# Tuning a minibinder against the iron transporter FeoB

The target was the bacterial Fe(2+) transporter FeoB, represented by a sequence that may cover only one of its domains. The starting design was an 87-residue minibinder.

Target sequence: MKPKITVALAGNPNSGKTTIFNNLTGARQHVGNYPGVTVERKEGVRLHGDLEIHIVDLPGTYSLTAYSAEELVARNFIIDEKPDVVVDIIDASKLERNLYLAVQLMELEVPLVLAFNMSDMAKARGYEFDIKKLSKFFGAPIVETIGHKGTGMNELLEAIASLCQEEGA

Starting binder sequence: SEYRKELFEKILDMSEAIGSLDEGITVEDFRELLKEVAKDKVMLKYALVVFYMTLKRIEDRGSKEVINGFYNVIEEYAKEYGIELPQ

A model of the two together, with the target as the first chain:
Amino acid sequence: MKPKITVALAGNPNSGKTTIFNNLTGARQHVGNYPGVTVERKEGVRLHGDLEIHIVDLPGTYSLTAYSAEELVARNFIIDEKPDVVVDIIDASKLERNLYLAVQLMELEVPLVLAFNMSDMAKARGYEFDIKKLSKFFGAPIVETIGHKGTGMNELLEAIASLCQEEGA
Amino acid sequence: SEYRKELFEKILDMSEAIGSLDEGITVEDFRELLKEVAKDKVMLKYALVVFYMTLKRIEDRGSKEVINGFYNVIEEYAKEYGIELPQ
């Protein structure tokens, strides 16, 4: 089998992370707990081109301060397990609050993709943003998604794949 | 961290006030917040992008003089700390 990569899904509670996880993994899901705690751990596999993508659905958090069990689990996974890519699922209709986690992920210097989810609702609320300029600011590709419609899933997978080619090169 | 949480809430409160065109918020109030936030470059990066996006959303509806005053402060801090804004 060609290269296996590990992708961690991060995001605020209710950012649509679960819907995107289900869209990416479909029936190839596994549910357990993180070691030593009662925090649910969902994992799945997505085949994309030559890649076998192992997706870990991290607990939803507002930050990585590690004050709660969920925050500690999410932070420790990224630091200790060193996923190949972190995807931050951002509710783009509540961008100001959701971007706090994104900036903290930038501080960790992990390969990062931002999924601006609920982008149809964000536009309805008057949000206008230049994806290219924001992507340059975060040092990360930004993909617009509408999780409940499955919109943007292939683009998200392509962004993940592109980051792994850059790391592999 | 506890201090970062306080700054986070102040940044969100200021963003909401500016975004709702609250006439009680002055450019000096804004500058005082950014002065405190700038002690932490990560929080400054967060604040600048949030405030920039807030101003872009309302720039056609508010007082142009006040909005330009906010932009000038943002640009001043971005230049001083080497932060590229999403312009």
């Amino acid at each position: 089998m060609k290269p296996k990569i590990t992708v961690a899904l991060a995001g605020n509670p209710n950012s649509g992370k679960t819907t995107i996880f289900n869209n990416l993994t479909g029936a190839r899901q596994h549910v357990g707990n993180y070691p030593g705690v009662t925090v649910e751990r969902k994992e799945g596999v997505r085949l994309h081109g030559d890649l076998e993508i192992h997706i870990v659905d991290l607990p939803g958090t507002y930050s990585l301060t590690a004050y709660s069990a969920e925050e500690l689990v999410a932070r420790n996974f990224i630091i200790d397990e060193k996923p190949d890519v972190v995807v931050d699922i951002i509710d783009a209709s509540k961008l100001e609050r959701n971007l706090y986690l994104a900036v903290q992920l930038m501080e960790l210097e992990v390969p990062l993709v931002l999924a601006f989810n609920m982008s149809d609702m964000a536009k309805a609320r008057g949000y206008e943003f230049d994806i290219k300029k924001l992507s340059k600011f975060f040092g990360a590709p930004i993909v617009e998604t509408i999780g409940h419609k499955g919109t943007g899933m292939n683009e998200l997978l392509e962004a993940i794949a592109s980051l792994c080619q850059e790391e592999g090169a | 961290s506890e201090y970062r949480k306080e700054l986070f809430e102040k940044i969100l409160d200021m963003s909401e006030a500016i975004g709702s065109l609250d006439e009680g918020i002055t450019v000096e109030d804004f500058r005082e917040l950014l002065k405190e936030v700038a002690k932490d470059k990560v929080m400054l990066k967060y604040a600048l992008v949030v405030f920039y996006m807030t101003l872009k959303r309302i720039e056609d509806r508010g007082s142009k003089e006040v909005i330009n005053g906010f932009y000038n402060v943002i640009e001043e801090y971005a230049k001083e700390y080497g932060i590229e804004l999403p312009q």

All structures and binding effects described here were computed, and none was measured.

The binder rested on a largely helical patch of FeoB, using its first and third helices and its C-terminal loop. From helix 1, Arg4 formed a salt bridge with target Glu107, Phe8 lay against target Tyr100, and Leu12 met target Glu96 and Arg97.

In helix 3, Tyr46 touched target Leu99, Tyr100 and Val103 and hydrogen-bonded to the backbone of target Glu96. Binder Val42, Met43, Val49, Val50 and Met53 added contacts around it, and Arg57 paired with target Glu96. In the binder's tail, Glu84 formed a salt bridge with target Lys136, while Pro86 leaned on target Lys133, Leu134 and Phe137.

Each variant was made from the current lead, meaning the best design up to that point, and compared with it.

## Pro86Phe

Pro86Phe, in the C-terminal loop, left predicted affinity essentially unchanged. Proline had touched target Lys133, Leu134 and Phe137, whereas phenylalanine kept the lysine and leucine contacts but missed Phe137. A larger hydrophobic side chain does not necessarily find more surface to cover. The starting design remained the current lead.

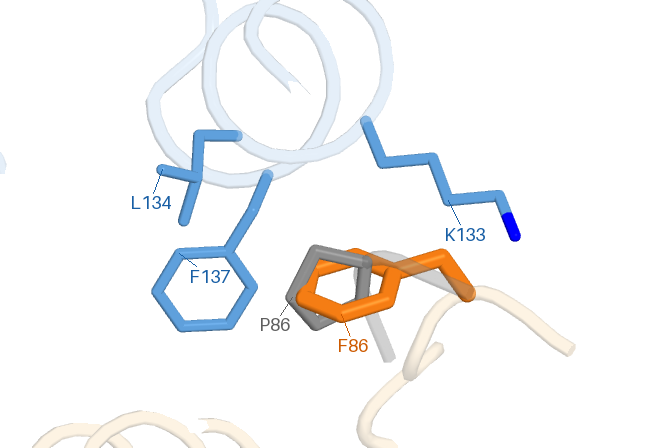
Pro86Phe near target Lys133, Leu134 and Phe137, with the old side chain in gray, the new one in orange and target residues in blue. The close-ups each come from a single predicted structure, whose polar contacts are dashed; the text counts only contacts that most of the models share.

## Met53Phe

Met53Phe, in helix 3, was predicted to weaken binding. Methionine had rested against target Leu95. Phenylalanine held that contact and reached target Phe129 and Leu134 too, while binder Pro86 lost touch with target Lys133. The rigid ring may have fitted less comfortably than a slimmer aliphatic chain, despite touching more residues. Met53 stayed.

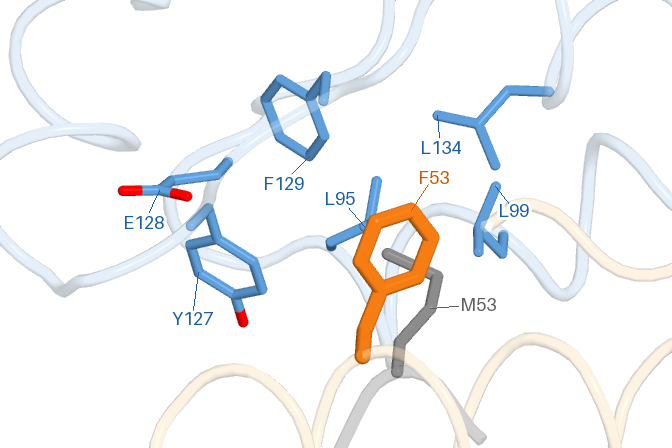
Met53Phe among target Leu95, Leu99, Tyr127, Phe129 and Leu134.

## Arg57Glu and Ile83Thr

Predicted affinity fell when Arg57Glu in helix 3 was combined with Ile83Thr in the tail. Arg57 had formed a salt bridge with target Glu96. Its replacement touched target Tyr127 but put a negative charge close to that same glutamate. Binder Thr83, meanwhile, settled against target Phe137, which isoleucine had only grazed. Turning attraction into repulsion is the likelier cause of the loss, although the substitutions were not tested separately. Neither was kept.

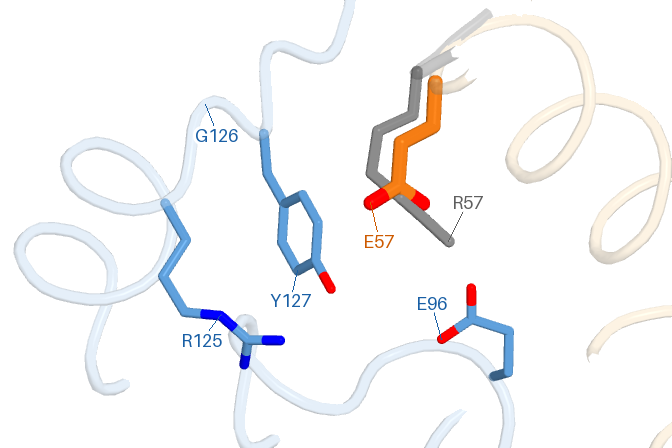
Arg57Glu beside target Glu96, Arg125, Gly126 and Tyr127.

## Met43Leu

Met43Leu, in helix 3, produced a better predicted binder. Both side chains lay against target Tyr100, but leucine has fewer rotatable bonds and may have offered the ring a steadier surface.

Contacts also shifted elsewhere. Binder Ser1 gained a backbone hydrogen bond to target Tyr67, binder Met53 reached target Leu134, and binder Lys45 replaced Arg4 as the salt-bridge partner of target Glu107. The bridge from binder Glu84 to target Lys136 disappeared. The gain may therefore reflect a broader resettling of the interface. This variant became the current lead.

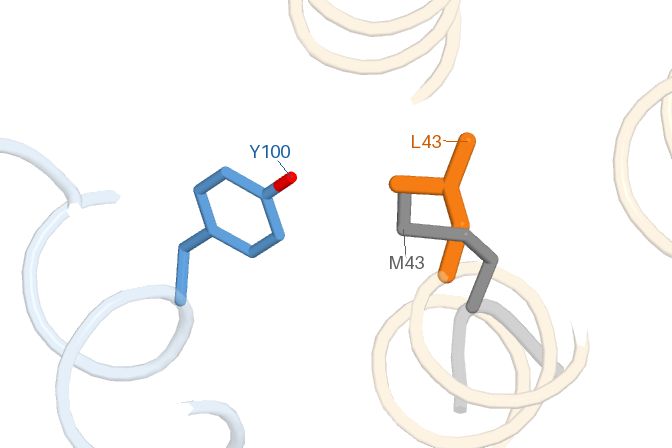
Met43Leu next to target Tyr100.

## Phe8Met

The calculation disfavored Phe8Met in helix 1. Methionine still touched target Tyr100, as phenylalanine had, but binder Ser1 lost its hydrogen bond to target Tyr67 and binder Met53 drew away from target Leu134. A flat aromatic ring probably supported the tyrosine better than a flexible chain could. Phe8 was retained.

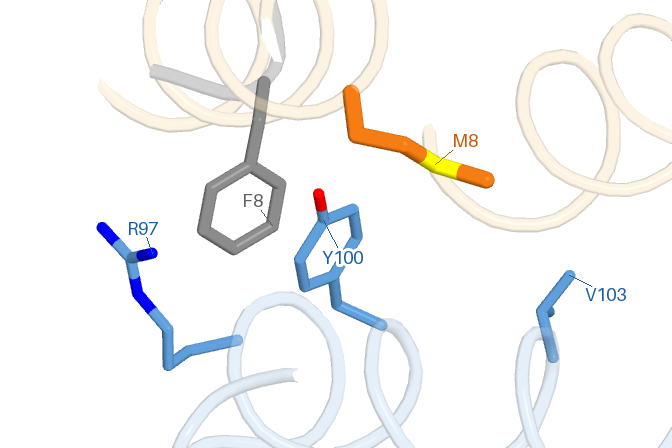
Phe8Met with target Arg97, Tyr100 and Val103.

## Glu84Lys

With Glu84Lys in the C-terminal loop, predicted affinity increased. The contacts do not explain why: the glutamate had already lost its salt bridge, and old and new side chains alike only brushed target Phe137. Removing a negative charge might have acted at longer range or changed how the loop behaved. The substitution was carried forward.

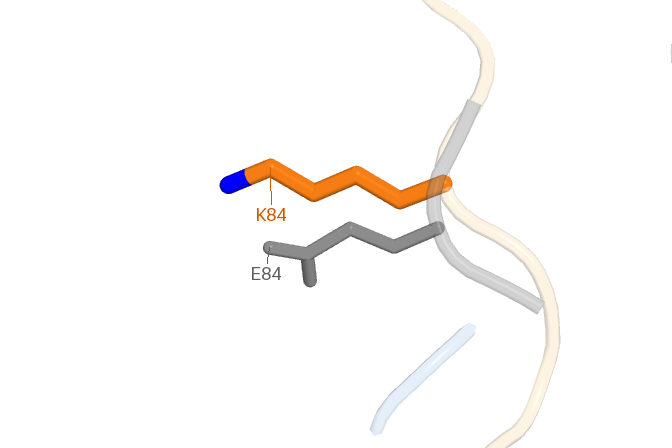
Glu84Lys, with no target residue near enough to be drawn.

## Glu9Pro and Leu85Phe

Glu9Pro in helix 1, together with Leu85Phe in the tail, gave a poorer predicted binder. Glu9 had formed a salt bridge with target Arg97 in the current lead, and proline made no lasting contact. Phe85 engaged target Phe137 more fully than leucine had, and binder Lys5 reached target Tyr67, but binder Lys45 lost its packing against target Val103, Met106 and Phe137.

Proline lacks the backbone amide hydrogen that a helix needs, so it may have distorted helix 1. The new ring could also have displaced Lys45. These possibilities could not be separated, and the pair was dropped.

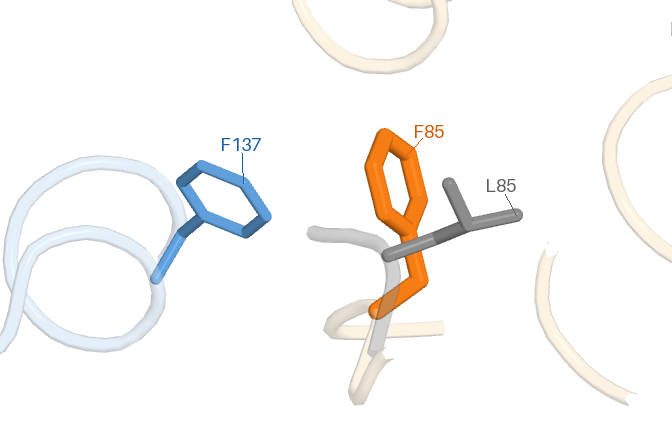
Leu85Phe beside target Phe137.

## Arg4Glu

Arg4Glu, in helix 1, was predicted to strengthen binding. No longer paired with target Glu107, the arginine had been making only glancing contact with target Thr65 and Tyr100. Glutamate hydrogen-bonded to both and nestled against the threonine. A carboxylate is a good acceptor for hydroxyl groups such as theirs, which plausibly explains the gain. Glu4 joined the current lead.

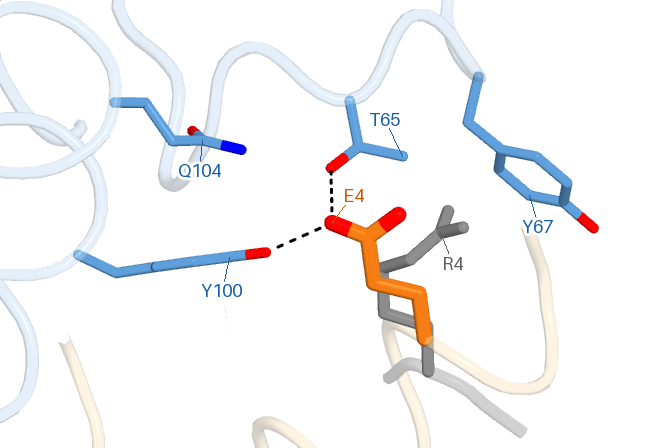
Arg4Glu among target Thr65, Tyr67, Tyr100 and Gln104.

## Glu9Leu and Leu12Glu

Predicted affinity fell sharply with Glu9Leu and Leu12Glu, both in helix 1. The salt bridge to target Arg97 passed from binder position 9 to position 12, leaving Leu9 without a stable partner. The packing that Leu12 had provided against target Glu96 and Arg97 was lost, although binder Ser1 regained its backbone hydrogen bond to target Tyr67.

Charged target residues also present nonpolar carbon atoms, and covering these may have been worth more than a relocated ion pair. Neither substitution could be blamed alone, and both were discarded.

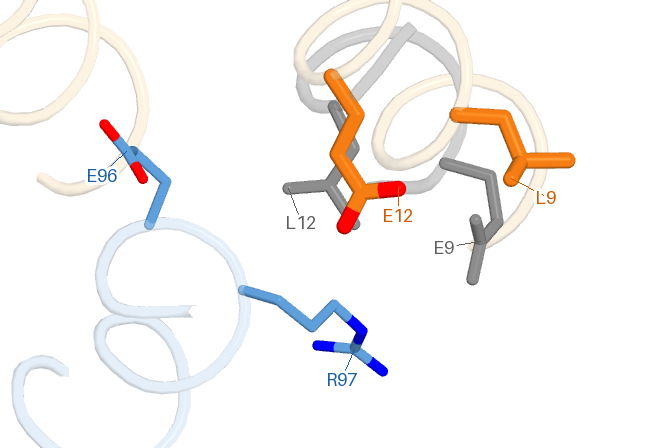
Leu12Glu and Glu9Leu near target Glu96 and Arg97.

## Val42Trp

Val42Trp, in helix 3, was strongly disfavored by the calculation. Valine had fitted against target Gln104 and Glu107, while tryptophan touched only the glutamate. Binder Phe8 gained contact with target Arg97 and binder Gln87 made a backbone hydrogen bond to target Lys133, but binder Glu4 lost its hydrogen bond to target Thr65. Such scattered changes suggest that the indole was too bulky and shifted the binder. Val42 stayed.

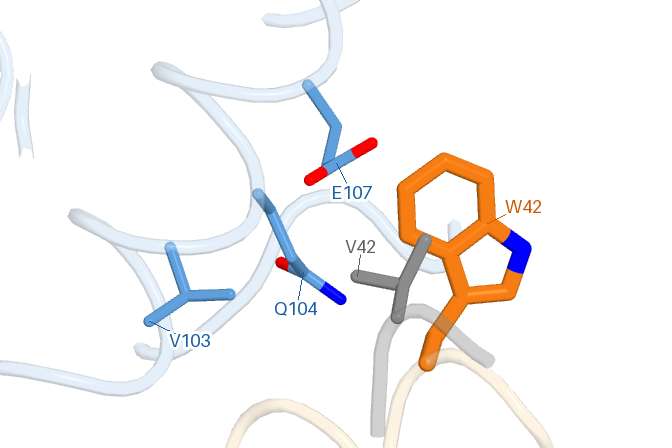
Val42Trp with target Val103, Gln104 and Glu107.

## Glu2Gly and Glu9Phe

The helix 1 pair Glu2Gly and Glu9Phe decreased predicted affinity. Glu2 had no consistent target contact, and glycine merely skimmed target Tyr67. Phe9 gave up the salt bridge with target Arg97 and found nothing in its place.

Every variant that replaced Glu9 had fared worse, which suggests that its charge was useful. Each carried another substitution, however, and here glycine could have loosened the start of the helix. The current lead was unchanged.

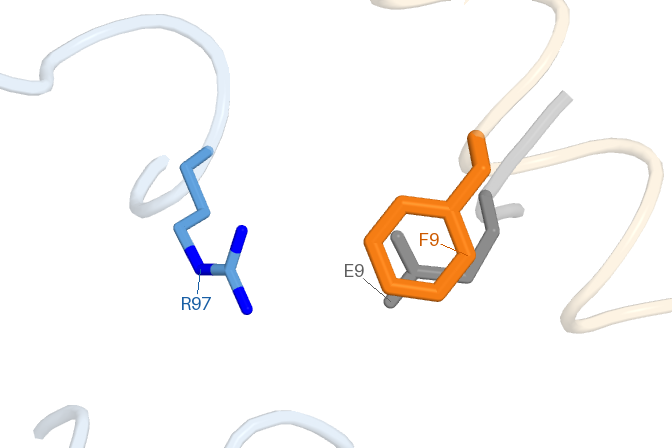
Glu9Phe beside target Arg97.

## Val50Asp

Val50Asp, in helix 3, lowered predicted affinity. Aspartate touched target Glu96 just as valine had, but brought a like charge alongside it. Binder Met53 also lost contact with target Leu99, while binder Glu2 picked up target Tyr67. Repulsion and the cost of stripping water from a carboxylate probably both contributed. Val50 was retained.

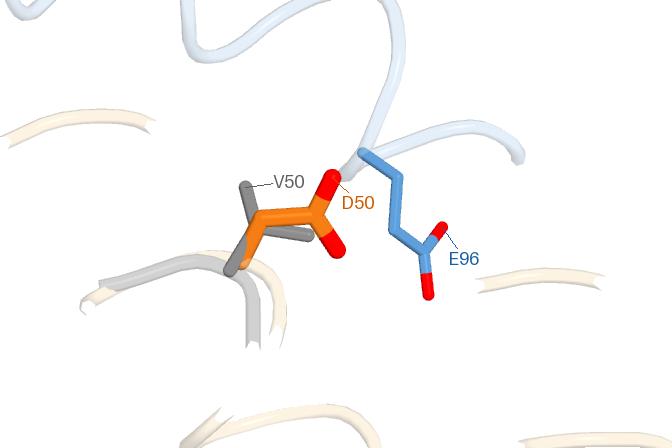
Val50Asp next to target Glu96.

## Lys84Gly

Lys84Gly, in the tail, made no appreciable difference to predicted binding. Glycine, like lysine, had only marginal contact with target Phe137. Since the lysine side chain proved dispensable, the earlier gain at this position probably came from removing glutamate rather than adding a positive charge. The current lead kept Lys84.

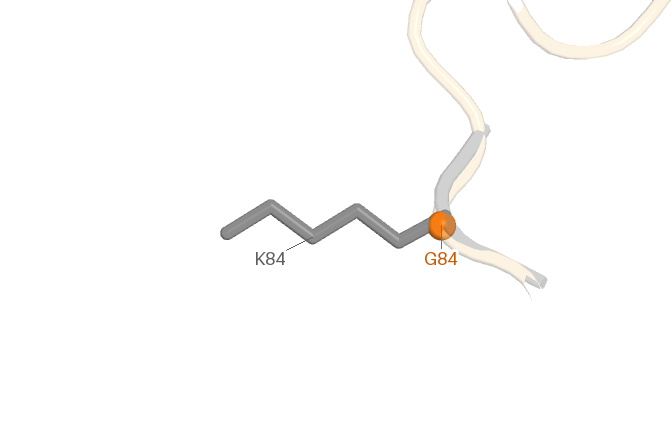
Lys84Gly, shown without target residues because none lies close enough.

## Tyr46Trp and Val49Leu

Predicted affinity rose with Tyr46Trp and Val49Leu, both in helix 3. Tryptophan preserved the tyrosine's contacts with target Leu99, Tyr100 and Val103, as well as the hydrogen bond to the backbone of target Glu96, which its indole NH can donate. Leu49 kept valine's contact with target Phe137 and extended to Phe138.

Elsewhere, binder Ser1 formed its backbone hydrogen bond to target Tyr67 and binder Phe8 met target Arg97, while binder Pro86 left target Leu134. The larger side chains probably filled the hydrophobic patch more completely, though their separate contributions are unknown. Both entered the current lead.

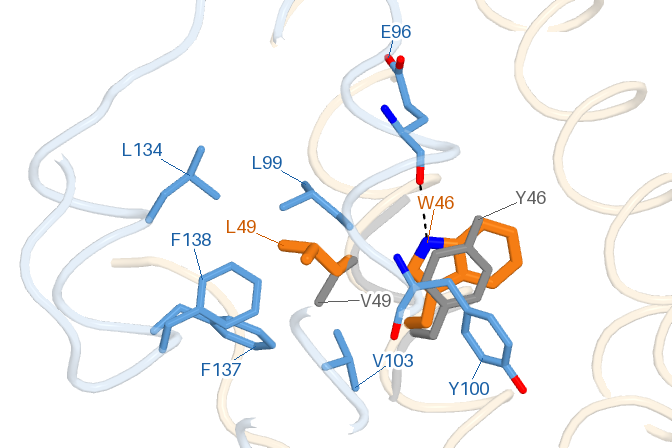
Tyr46Trp and Val49Leu with target Glu96, Leu99, Tyr100, Val103, Leu134, Phe137 and Phe138.

## Met53Leu

Met53Leu, in helix 3, left predicted affinity about level. Methionine had touched target Leu95 and Leu99, and leucine touched target Leu134 instead. One hydrophobic contact surface apparently served about as well as the other, so this position tolerated a similarly sized aliphatic chain where it had disfavored a ring. Met53 remained.

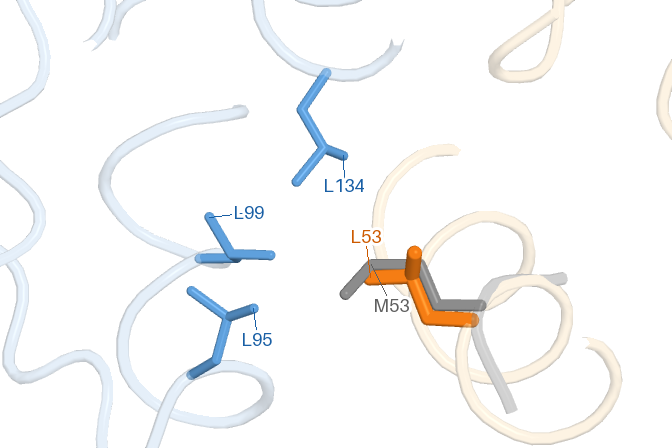
Met53Leu among target Leu95, Leu99 and Leu134.

## Leu43Val and Val50Tyr

Combining Leu43Val and Val50Tyr in helix 3 yielded a much poorer predicted binder. The shorter Val43 scarcely reached target Tyr100, which leucine had contacted well. Tyr50 stayed against target Glu96, and binder Met53 now touched that residue too. In helix 1, however, Phe8 lost target Arg97 and Leu12 lost target Glu96. A gap at one position and crowding at the other could each have hurt. Neither substitution was adopted.

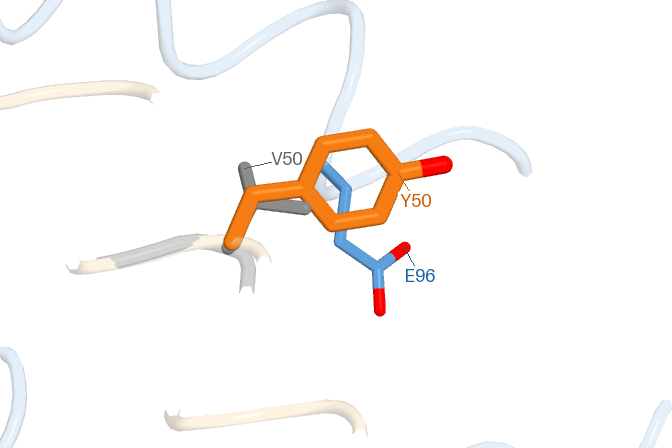
Val50Tyr beside target Glu96.

## The resulting design

The best design overall carried Arg4Glu, Met43Leu, Tyr46Trp, Val49Leu and Glu84Lys. It was a far better predicted binder than the starting design, and its interface was modelled with confidence.

Final binder sequence: SEYEKELFEKILDMSEAIGSLDEGITVEDFRELLKEVAKDKVLLKWALLVFYMTLKRIEDRGSKEVINGFYNVIEEYAKEYGIKLPQ

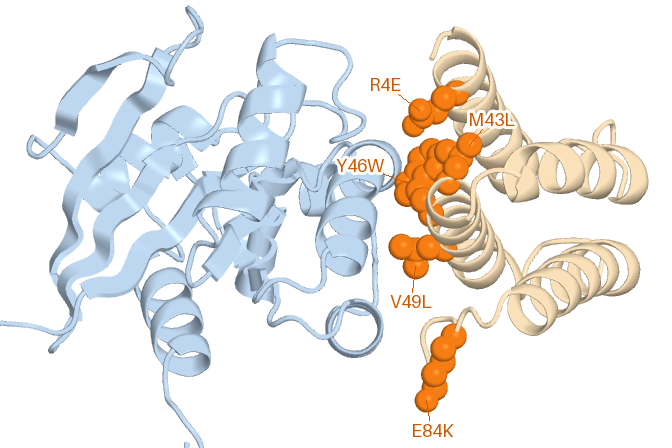
The final complex, with the target in pale blue, the binder in pale orange and the side chains that differ from the start as orange spheres.

## What FeoB wants from a binder

The predictions favor a well-fitted hydrophobic center. Binder Trp46 covers target Leu99, Tyr100 and Val103 while hydrogen-bonding to the Glu96 backbone, and its companion Leu49 reaches target Phe137 and Phe138. Target Tyr100 is best flanked by an aromatic ring at binder position 8 and leucine at 43. Compact valines suit binder positions 42 and 50, leucine suits 12, and either methionine or leucine serves at 53.

Around that center, the calculations favor complementary polar groups: binder Glu4 for target Thr65 and Tyr100, and, less certainly, Glu9 for target Arg97 and Lys45 for target Glu107. The tail appears more forgiving at position 86, and position 84 does better with lysine or glycine than with glutamate.

The predictions argue against acidic side chains near target Glu96 and against bulky rings at binder positions 42 and 53. Evidence from paired substitutions also cautions against proline within helix 1, a charge at position 12, a shorter side chain at 43 and a large ring at 50.